# A nanobody against the helix and strand of a DUF4180 protein

A tyrosine projects from the last helix of a DUF4180 domain-containing protein from Adhaeribacter, offering a binder both an aromatic face and a hydroxyl. A neighbouring strand and its flanking loops complete the site. All structures and binding outcomes here come from computation, not experiment.

Target: MLVFIYAELQPDSAYTYQKPILTKIKSSFPKVNSLDVDAYSEEFLVSQACQLIEQADRCGIYFNSPDPEISLGSTIRLVEVLIRRQQKNLVILNGEHQRLERLFSNRAQLTFFKNPGEQLLFQYLKDLYS

Starting nanobody: QVQLQESGGGLVQAGGSLRLSCAASGTTISNRIMGWYRQAPGKEREFVATIAYNGWPVYADSVKGRFTISRDNAKNTVYLQMNSLKPEDTAVYYCAVYEDYSGSPAYWGQGTQVTVSS

Folding the sequences together gives this model.
Amino acid sequence: MLVFIYAELQPDSAYTYQKPILTKIKSSFPKVNSLDVDAYSEEFLVSQACQLIEQADRCGIYFNSPDPEISLGSTIRLVEVLIRRQQKNLVILNGEHQRLERLFSNRAQLTFFKNPGEQLLFQYLKDLYS
Amino acid sequence: QVQLQESGGGLVQAGGSLRLSCAASGTTISNRIMGWYRQAPGKEREFVATIAYNGWPVYADSVKGRFTISRDNAKNTVYLQMNSLKPEDTAVYYCAVYEDYSGSPAYWGQGTQVTVSS
Repeated sequence: MLVFIYAELQPDSAYTYQKPILTKIKSSFPKVNSLDVDAYSEEFLVSQACQLIEQADRCGIYFNSPDPEISLGSTIRLVEVLIRRQQKNLVILNGEHQRLERLFSNRAQLTFFKNPGEQLLFQYLKDLYS
Repeated sequence: QVQLQESGGGLVQAGGSLRLSCAASGTTISNRIMGWYRQAPGKEREFVATIAYNGWPVYADSVKGRFTISRDNAKNTVYLQMNSLKPEDTAVYYCAVYEDYSGSPAYWGQGTQVTVSS
């Protein structure tokens, strides 16, 4: 199963309403099961995202962080599931986030990088889902 | 202070092979994405391949299956094995090192010429 999770850390839902990169990913990879969550998502939605990640053969996750010190909120559960996986993972941070950078750095089992250009991002996604 | 030195370019007939090397100094590459780009005359510099710190390689479609990127962190060096070379592979090849865990190139080498004759 191919999975993509978009995790919005911005608390104002008006800023997360338009997600042009998620829209482009959905259209480029129509066979990928995608879900978007935010830091204030209810436990049910976060549990669905965690189950998708656990069941995935290939998992990409994209964190959007407007603030380096913003709380992860309920999305911390996604991080816990991701770092336990043995399968191929791509983890992208758009913006800055001190805790995520510490949690994902120095982990050989996943590929983590921040602030890629769209071209590099899609080259990695294309390889991930091929 | 960061320096990248490419080597291994040259003239080769179509169907032949070359191996490019890029030795880094002034930084360690262990936490960095390393990349190869190329620029043909009159064209913009284009992506060829990258390799993440954990060994995950990604290739441009035009070279996939023919080129192999690899890294040797102990030697602070990245390689590009180029097989089944075509005249359209003729270009100056540049090594790039990215910022720590960043998706942005930080430093470039001087380039090495690869010329593929038909």

Numbering runs sequentially along each chain rather than following an antibody scheme. The tyrosine is target Y124, and the nanobody meets it with CDR2 residues T50, W56 and V58, while CDR3 lies along target F112 and K114. Each mutant is built on and compared with the template, the best design so far. Substitutions are always in the nanobody.

## CDR3 beside the target strand

E99G removes a CDR3 glutamate that has no lasting contact with the target. It is predicted to boost binding greatly and enters the template. Glycine makes no steady contact either, but nanobody Y98 now rests on target L120, and nanobody S104 hydrogen-bonds to the backbone of target N115. Extra flexibility or the loss of a charge may let the loop settle closer.

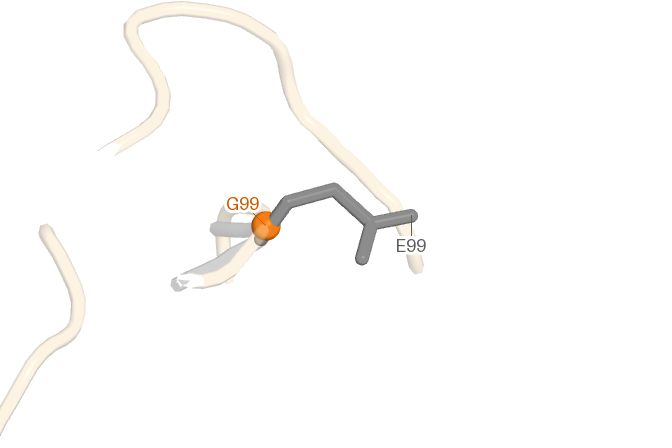
E99G, with the old side chain in gray and the new in orange; target residues, blue in these close-ups, are too distant to be drawn. Dashes in these pictures mark polar contacts in a single prediction; the description keeps to bonds found in a majority of the models.

G103F replaces a CDR3 glycine whose backbone pairs with that of target K114. The predicted effect is strongly deleterious. The ring reaches target I92, F113, P116, L120, L121 and Y124, but the pairing disappears, as do hydrogen bonds from nanobody Y53 and N54 to the target backbone. The added bulk seems to buy hydrophobic contact at the cost of alignment.

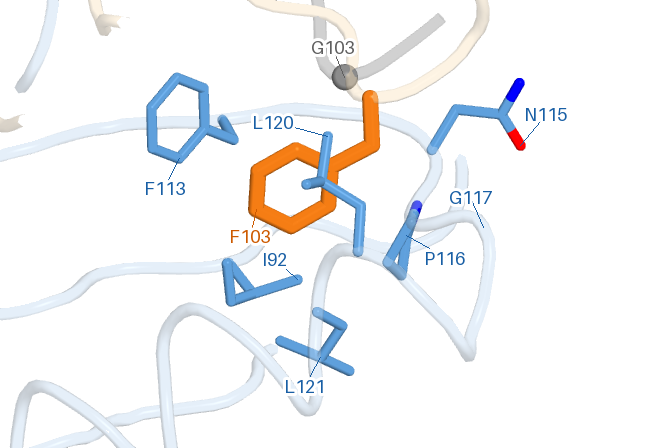
G103F among target I92, F113, P116, L120 and L121.

## Nanobody Y101 and the flanking loops

P57F+Y59I+Y101R changes CDR2 residues that graze target D127 and Q123, along with a CDR3 tyrosine that lies on target S105 and F112 and hydrogen-bonds to target N106. The mutant is predicted to diminish binding. Both CDR2 positions stay peripheral. The arginine forms a salt bridge with target E101 and a hydrogen bond to target S105, which may not repay the lost ring contacts, though the other substitutions could contribute.

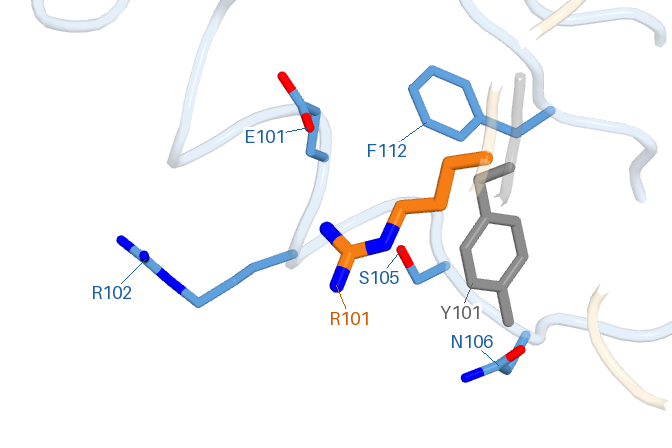
Y101R with target E101, R102, S105, N106 and F112.

N54W+Y59W+Y101F alters the same tyrosines and a CDR2 asparagine that hydrogen-bonds to target T111 and the backbone of target A108 and L110. Predicted binding falls sharply, and no reliable pose emerges. Tryptophan cannot reproduce the small amide's bonding pattern, a plausible cause that this combination does not isolate.

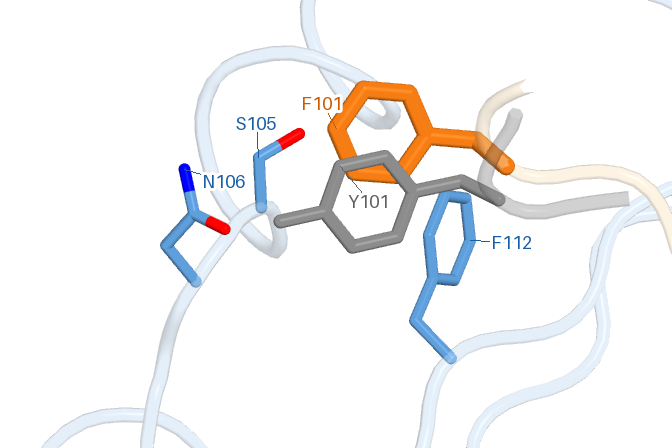
Y101F near target S105, N106 and F112.

I33G+Y98F+Y101F removes a CDR1 side chain resting on target F113 and strips the hydroxyls from the tyrosines at target L120 and F112. Together they are predicted to be neutral, so the template stands. Both rings keep their packing, and nanobody A52 takes up contact with target F113. Hydrogen bonds to target N106, A108 and L110 are lost, so the even result may hide offsetting effects.

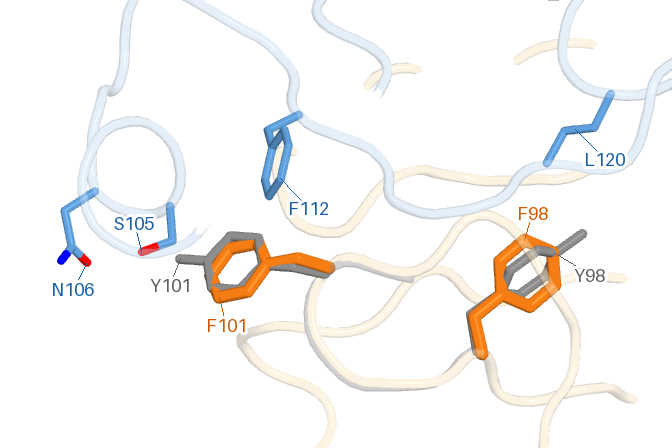
Y101F and Y98F with target S105, N106, F112 and L120.

I51N+Y101I+G103Q changes a CDR2 residue that only brushes target Y124, the ring on target F112 and the glycine paired with target K114. This is predicted to be highly deleterious, leaving the pose uncertain. Crowding at position 103 is one candidate, but losing the ring or making I51 polar could also matter.

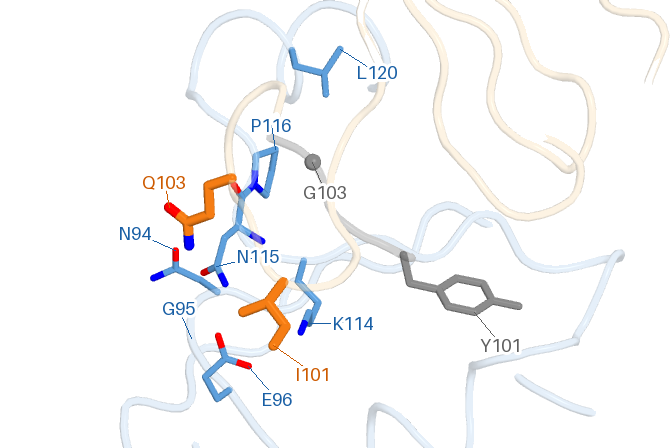
G103Q and Y101I laid onto the template's pose, near target E96, K114, N115, P116 and L120.

Y98F+Y101F+G103Y again trims the tyrosines on target L120 and F112, and puts a ring on the backbone-paired glycine. The model predicts a steep loss of binding and finds no dependable pose. Since both phenylalanines appeared in a neutral mutant, suspicion falls on G103Y, in keeping with G103F.

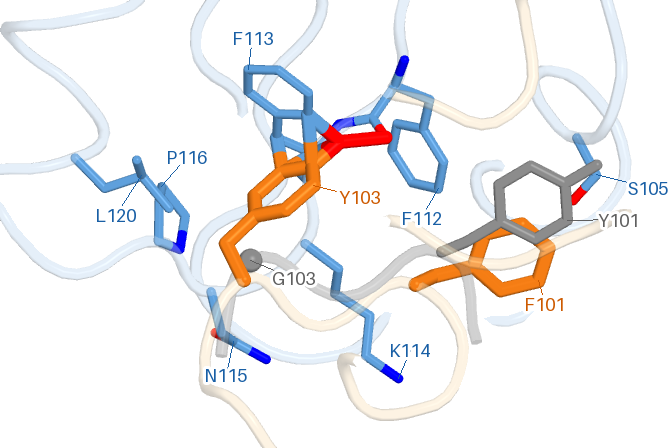
G103Y and Y101F beside target F112, F113, K114, N115 and L120.

## CDR2 between helix and strand

T50V exchanges the hydroxyl of a threonine for a methyl, at a position that touches target L120 and hydrogen-bonds to target Y124. The substitution is predicted to be beneficial and is carried forward. Valine packs against both residues, although nanobody Y98 leaves target L120. This spot apparently prefers a nonpolar group of the same shape to the hydrogen bond.

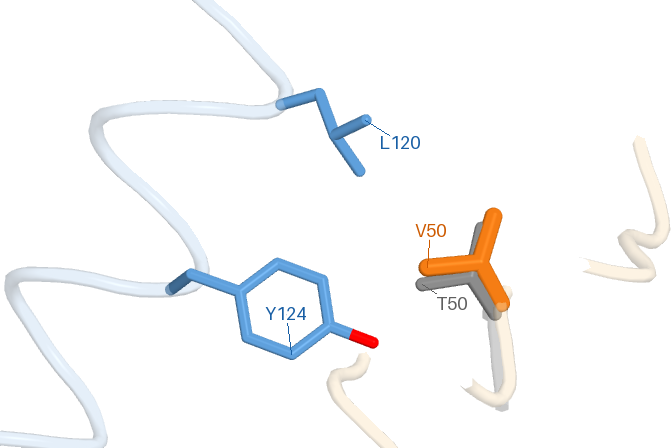
T50V against target L120 and Y124.

In A52F+Y53I+S102E, the original alanine bonds through its backbone to target Y124, the tyrosine bonds to the backbone of target L110 and F112, and the CDR3 serine skims target F113 and K114. Binding is predicted to diminish markedly. The phenylalanine packs on target T111, F113 and Y124, but the alanine's and tyrosine's hydrogen bonds are gone. The glutamate forms a salt bridge with target K114 while sitting near the like charge of target E96. Any of these trades could be responsible.

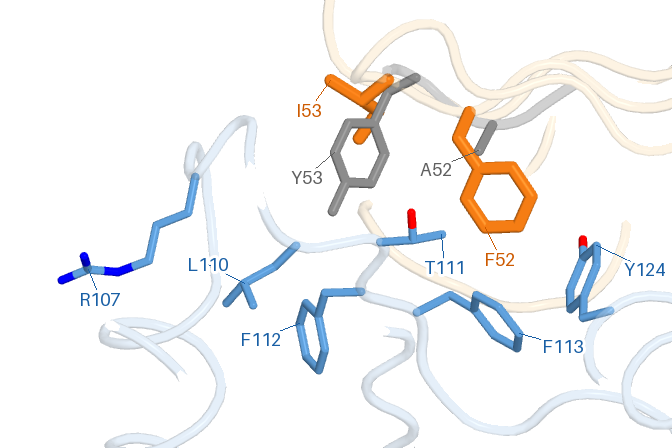
A52F and Y53I with target L110, T111, F112, F113 and Y124.

Y53L+Y59F+Y101E replaces the tyrosines on either side of target F112 and the peripheral one near target Q123. The prediction is severely deleterious, with no trustworthy pose. Losing the hydrogen bonds of Y53 and the ring of Y101 together probably leaves the strand poorly held.

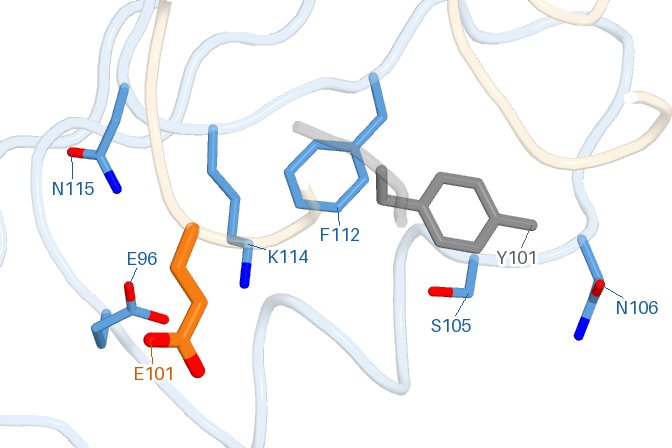
Y101E laid onto the template's pose, near target E96, S105, N106, F112 and K114.

Y53E alone tests the residue bonded to the backbone of target L110 and F112. It is predicted to diminish binding. Glutamate only grazes target L110, T111 and F112. Unlike tyrosine, its charged side chain cannot donate a hydrogen bond, and it is likely costly to shield from water.

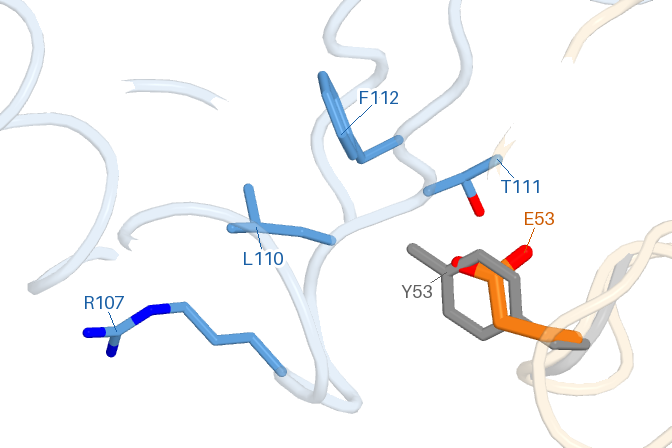
Y53E near target R107, L110, T111 and F112.

V50L lengthens the side chain lying on target L120 and Y124. A large drop in binding is predicted. Leucine keeps target L120 but loses target Y124, suggesting that nonpolar character is not enough without valine's compact, branched shape.

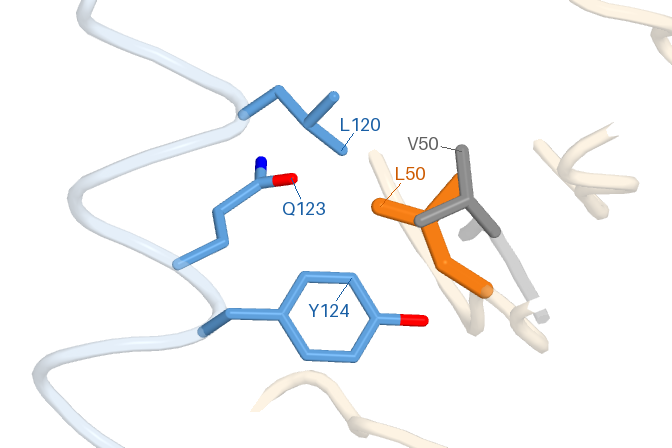
V50L with target L120, Q123 and Y124.

## The loop leading into the target strand

Y101F, now by itself, removes the hydroxyl from the ring that lies on target S105 and F112 and bonds to target N106. The change is predicted to be deleterious. Packing and the backbone pairing with target K114 survive, but the bonds to target N106 do not. The hydroxyl thus appears useful, and its loss may have been masked in the earlier neutral mutant.

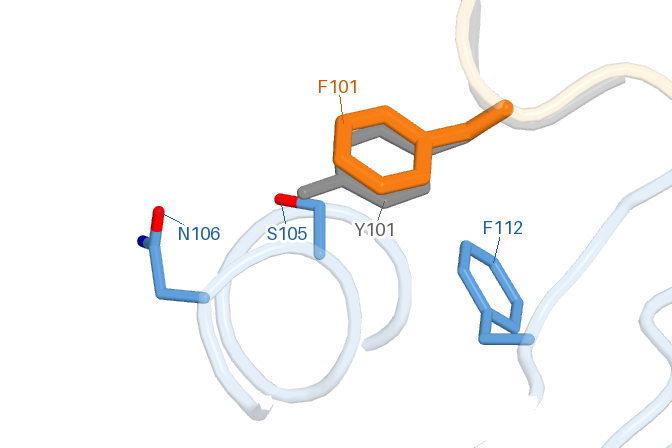
Y101F beside target S105, N106 and F112.

N54R replaces the asparagine bonded to target A108, L110 and T111. Predicted binding suffers heavily, and the pose becomes unreliable. As with the mutant carrying tryptophan here, a large side chain seems unable to stand in for a short amide close to the target backbone.

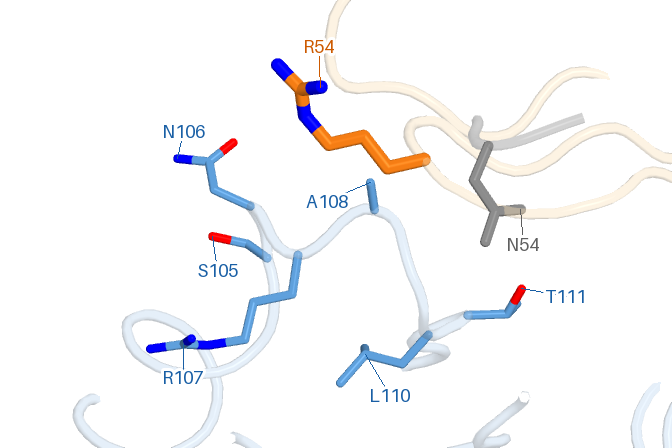
N54R near target R107, A108, L110 and T111.

## CDR1 and the groove between strand and helix

R32N+I33L+S104T changes a CDR1 arginine with no stable contact, the isoleucine on target F113 and the CDR3 serine bonded to the backbone of target N115. The set is predicted to boost binding and becomes the template. Leucine and threonine keep those contacts, and the asparagine stays free. Nanobody Y98 regains target L120, while nanobody Y101 loses its bond to the side chain of target N106 but keeps the one to its backbone. These contacts do not clearly explain the gain, and no single substitution can be credited.

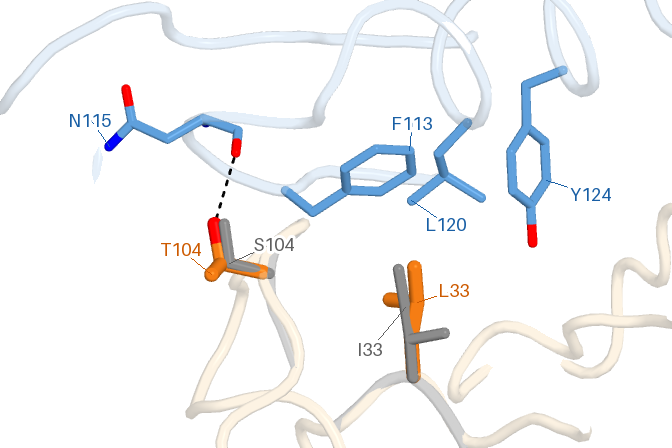
I33L and S104T with target F113, N115, L120 and Y124.

L33W enlarges the residue resting on target F113. It is predicted to be strongly deleterious. The indole spreads across target T111, F113 and Y124, but nanobody N54 loses its bonds to the backbone of target A108 and L110, and framework F47 leaves target Q119. The bulk probably shifts the nanobody out of its preferred seat.

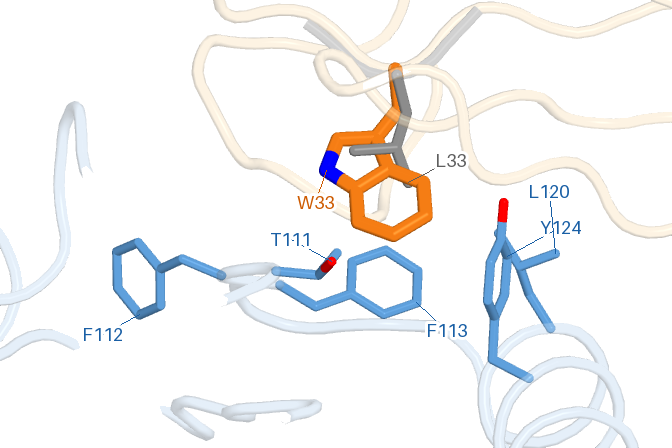
L33W against target T111, F112, F113, L120 and Y124.

V50T restores threonine where valine, in this template, packs on target L120. The reversal is predicted to diminish binding greatly. The side-chain hydrogen bond to target Y124 returns, but the packing is lost, along with bonds from the backbone of nanobody A52 and W56 to that tyrosine. A hydroxyl here may compete for target Y124, consistent with the earlier preference for valine.

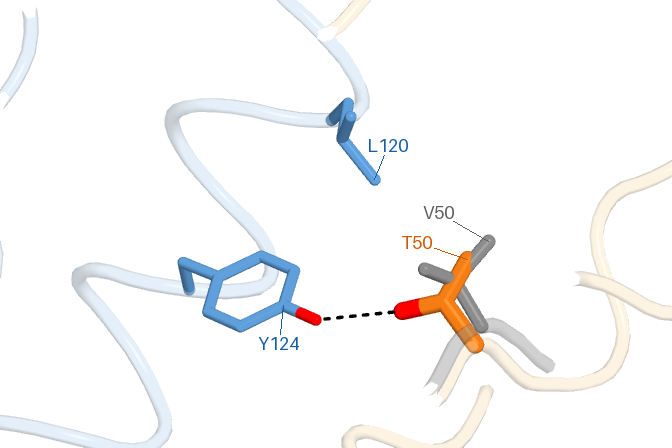
V50T with target L120 and Y124.

## The whole interface

The best design carries R32N+I33L+T50V+E99G+S104T. Its interface is confidently modelled, and it is predicted to bind far better than the starting nanobody.

Final nanobody: QVQLQESGGGLVQAGGSLRLSCAASGTTISNNLMGWYRQAPGKEREFVAVIAYNGWPVYADSVKGRFTISRDNAKNTVYLQMNSLKPEDTAVYYCAVYGDYSGTPAYWGQGTQVTVSS

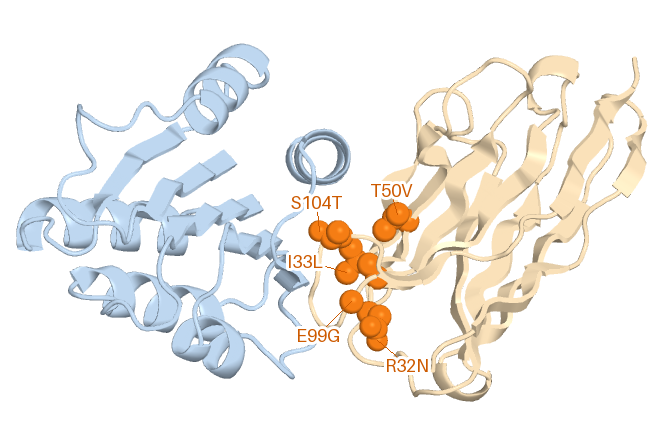
The final complex, with the target in pale blue, the nanobody in pale orange and side chains that differ from the start as orange spheres.

On the helix, the predictions favor a compact nonpolar valine at nanobody position 50, beside target L120 and Y124, over threonine or leucine. Nanobody F47, W56 and V58 cover the surrounding surface throughout, though none is tested by substitution.

Along the strand and its loops, they favor hydrogen bonds to the target backbone, made by nanobody Y53, N54, Y101, G103 and serine or threonine at 104. That means tyrosines at 53 and 101, a short amide at 54 and no side chain at 103. Glycine is also preferred to glutamate at 99, and a medium aliphatic residue at 33 suits target F113.

The changes to avoid are bulky side chains at 33, 54 and 103, and new packing or salt bridges that displace existing bonds to the target backbone. In these predictions, a close fit counts for more than added contacts.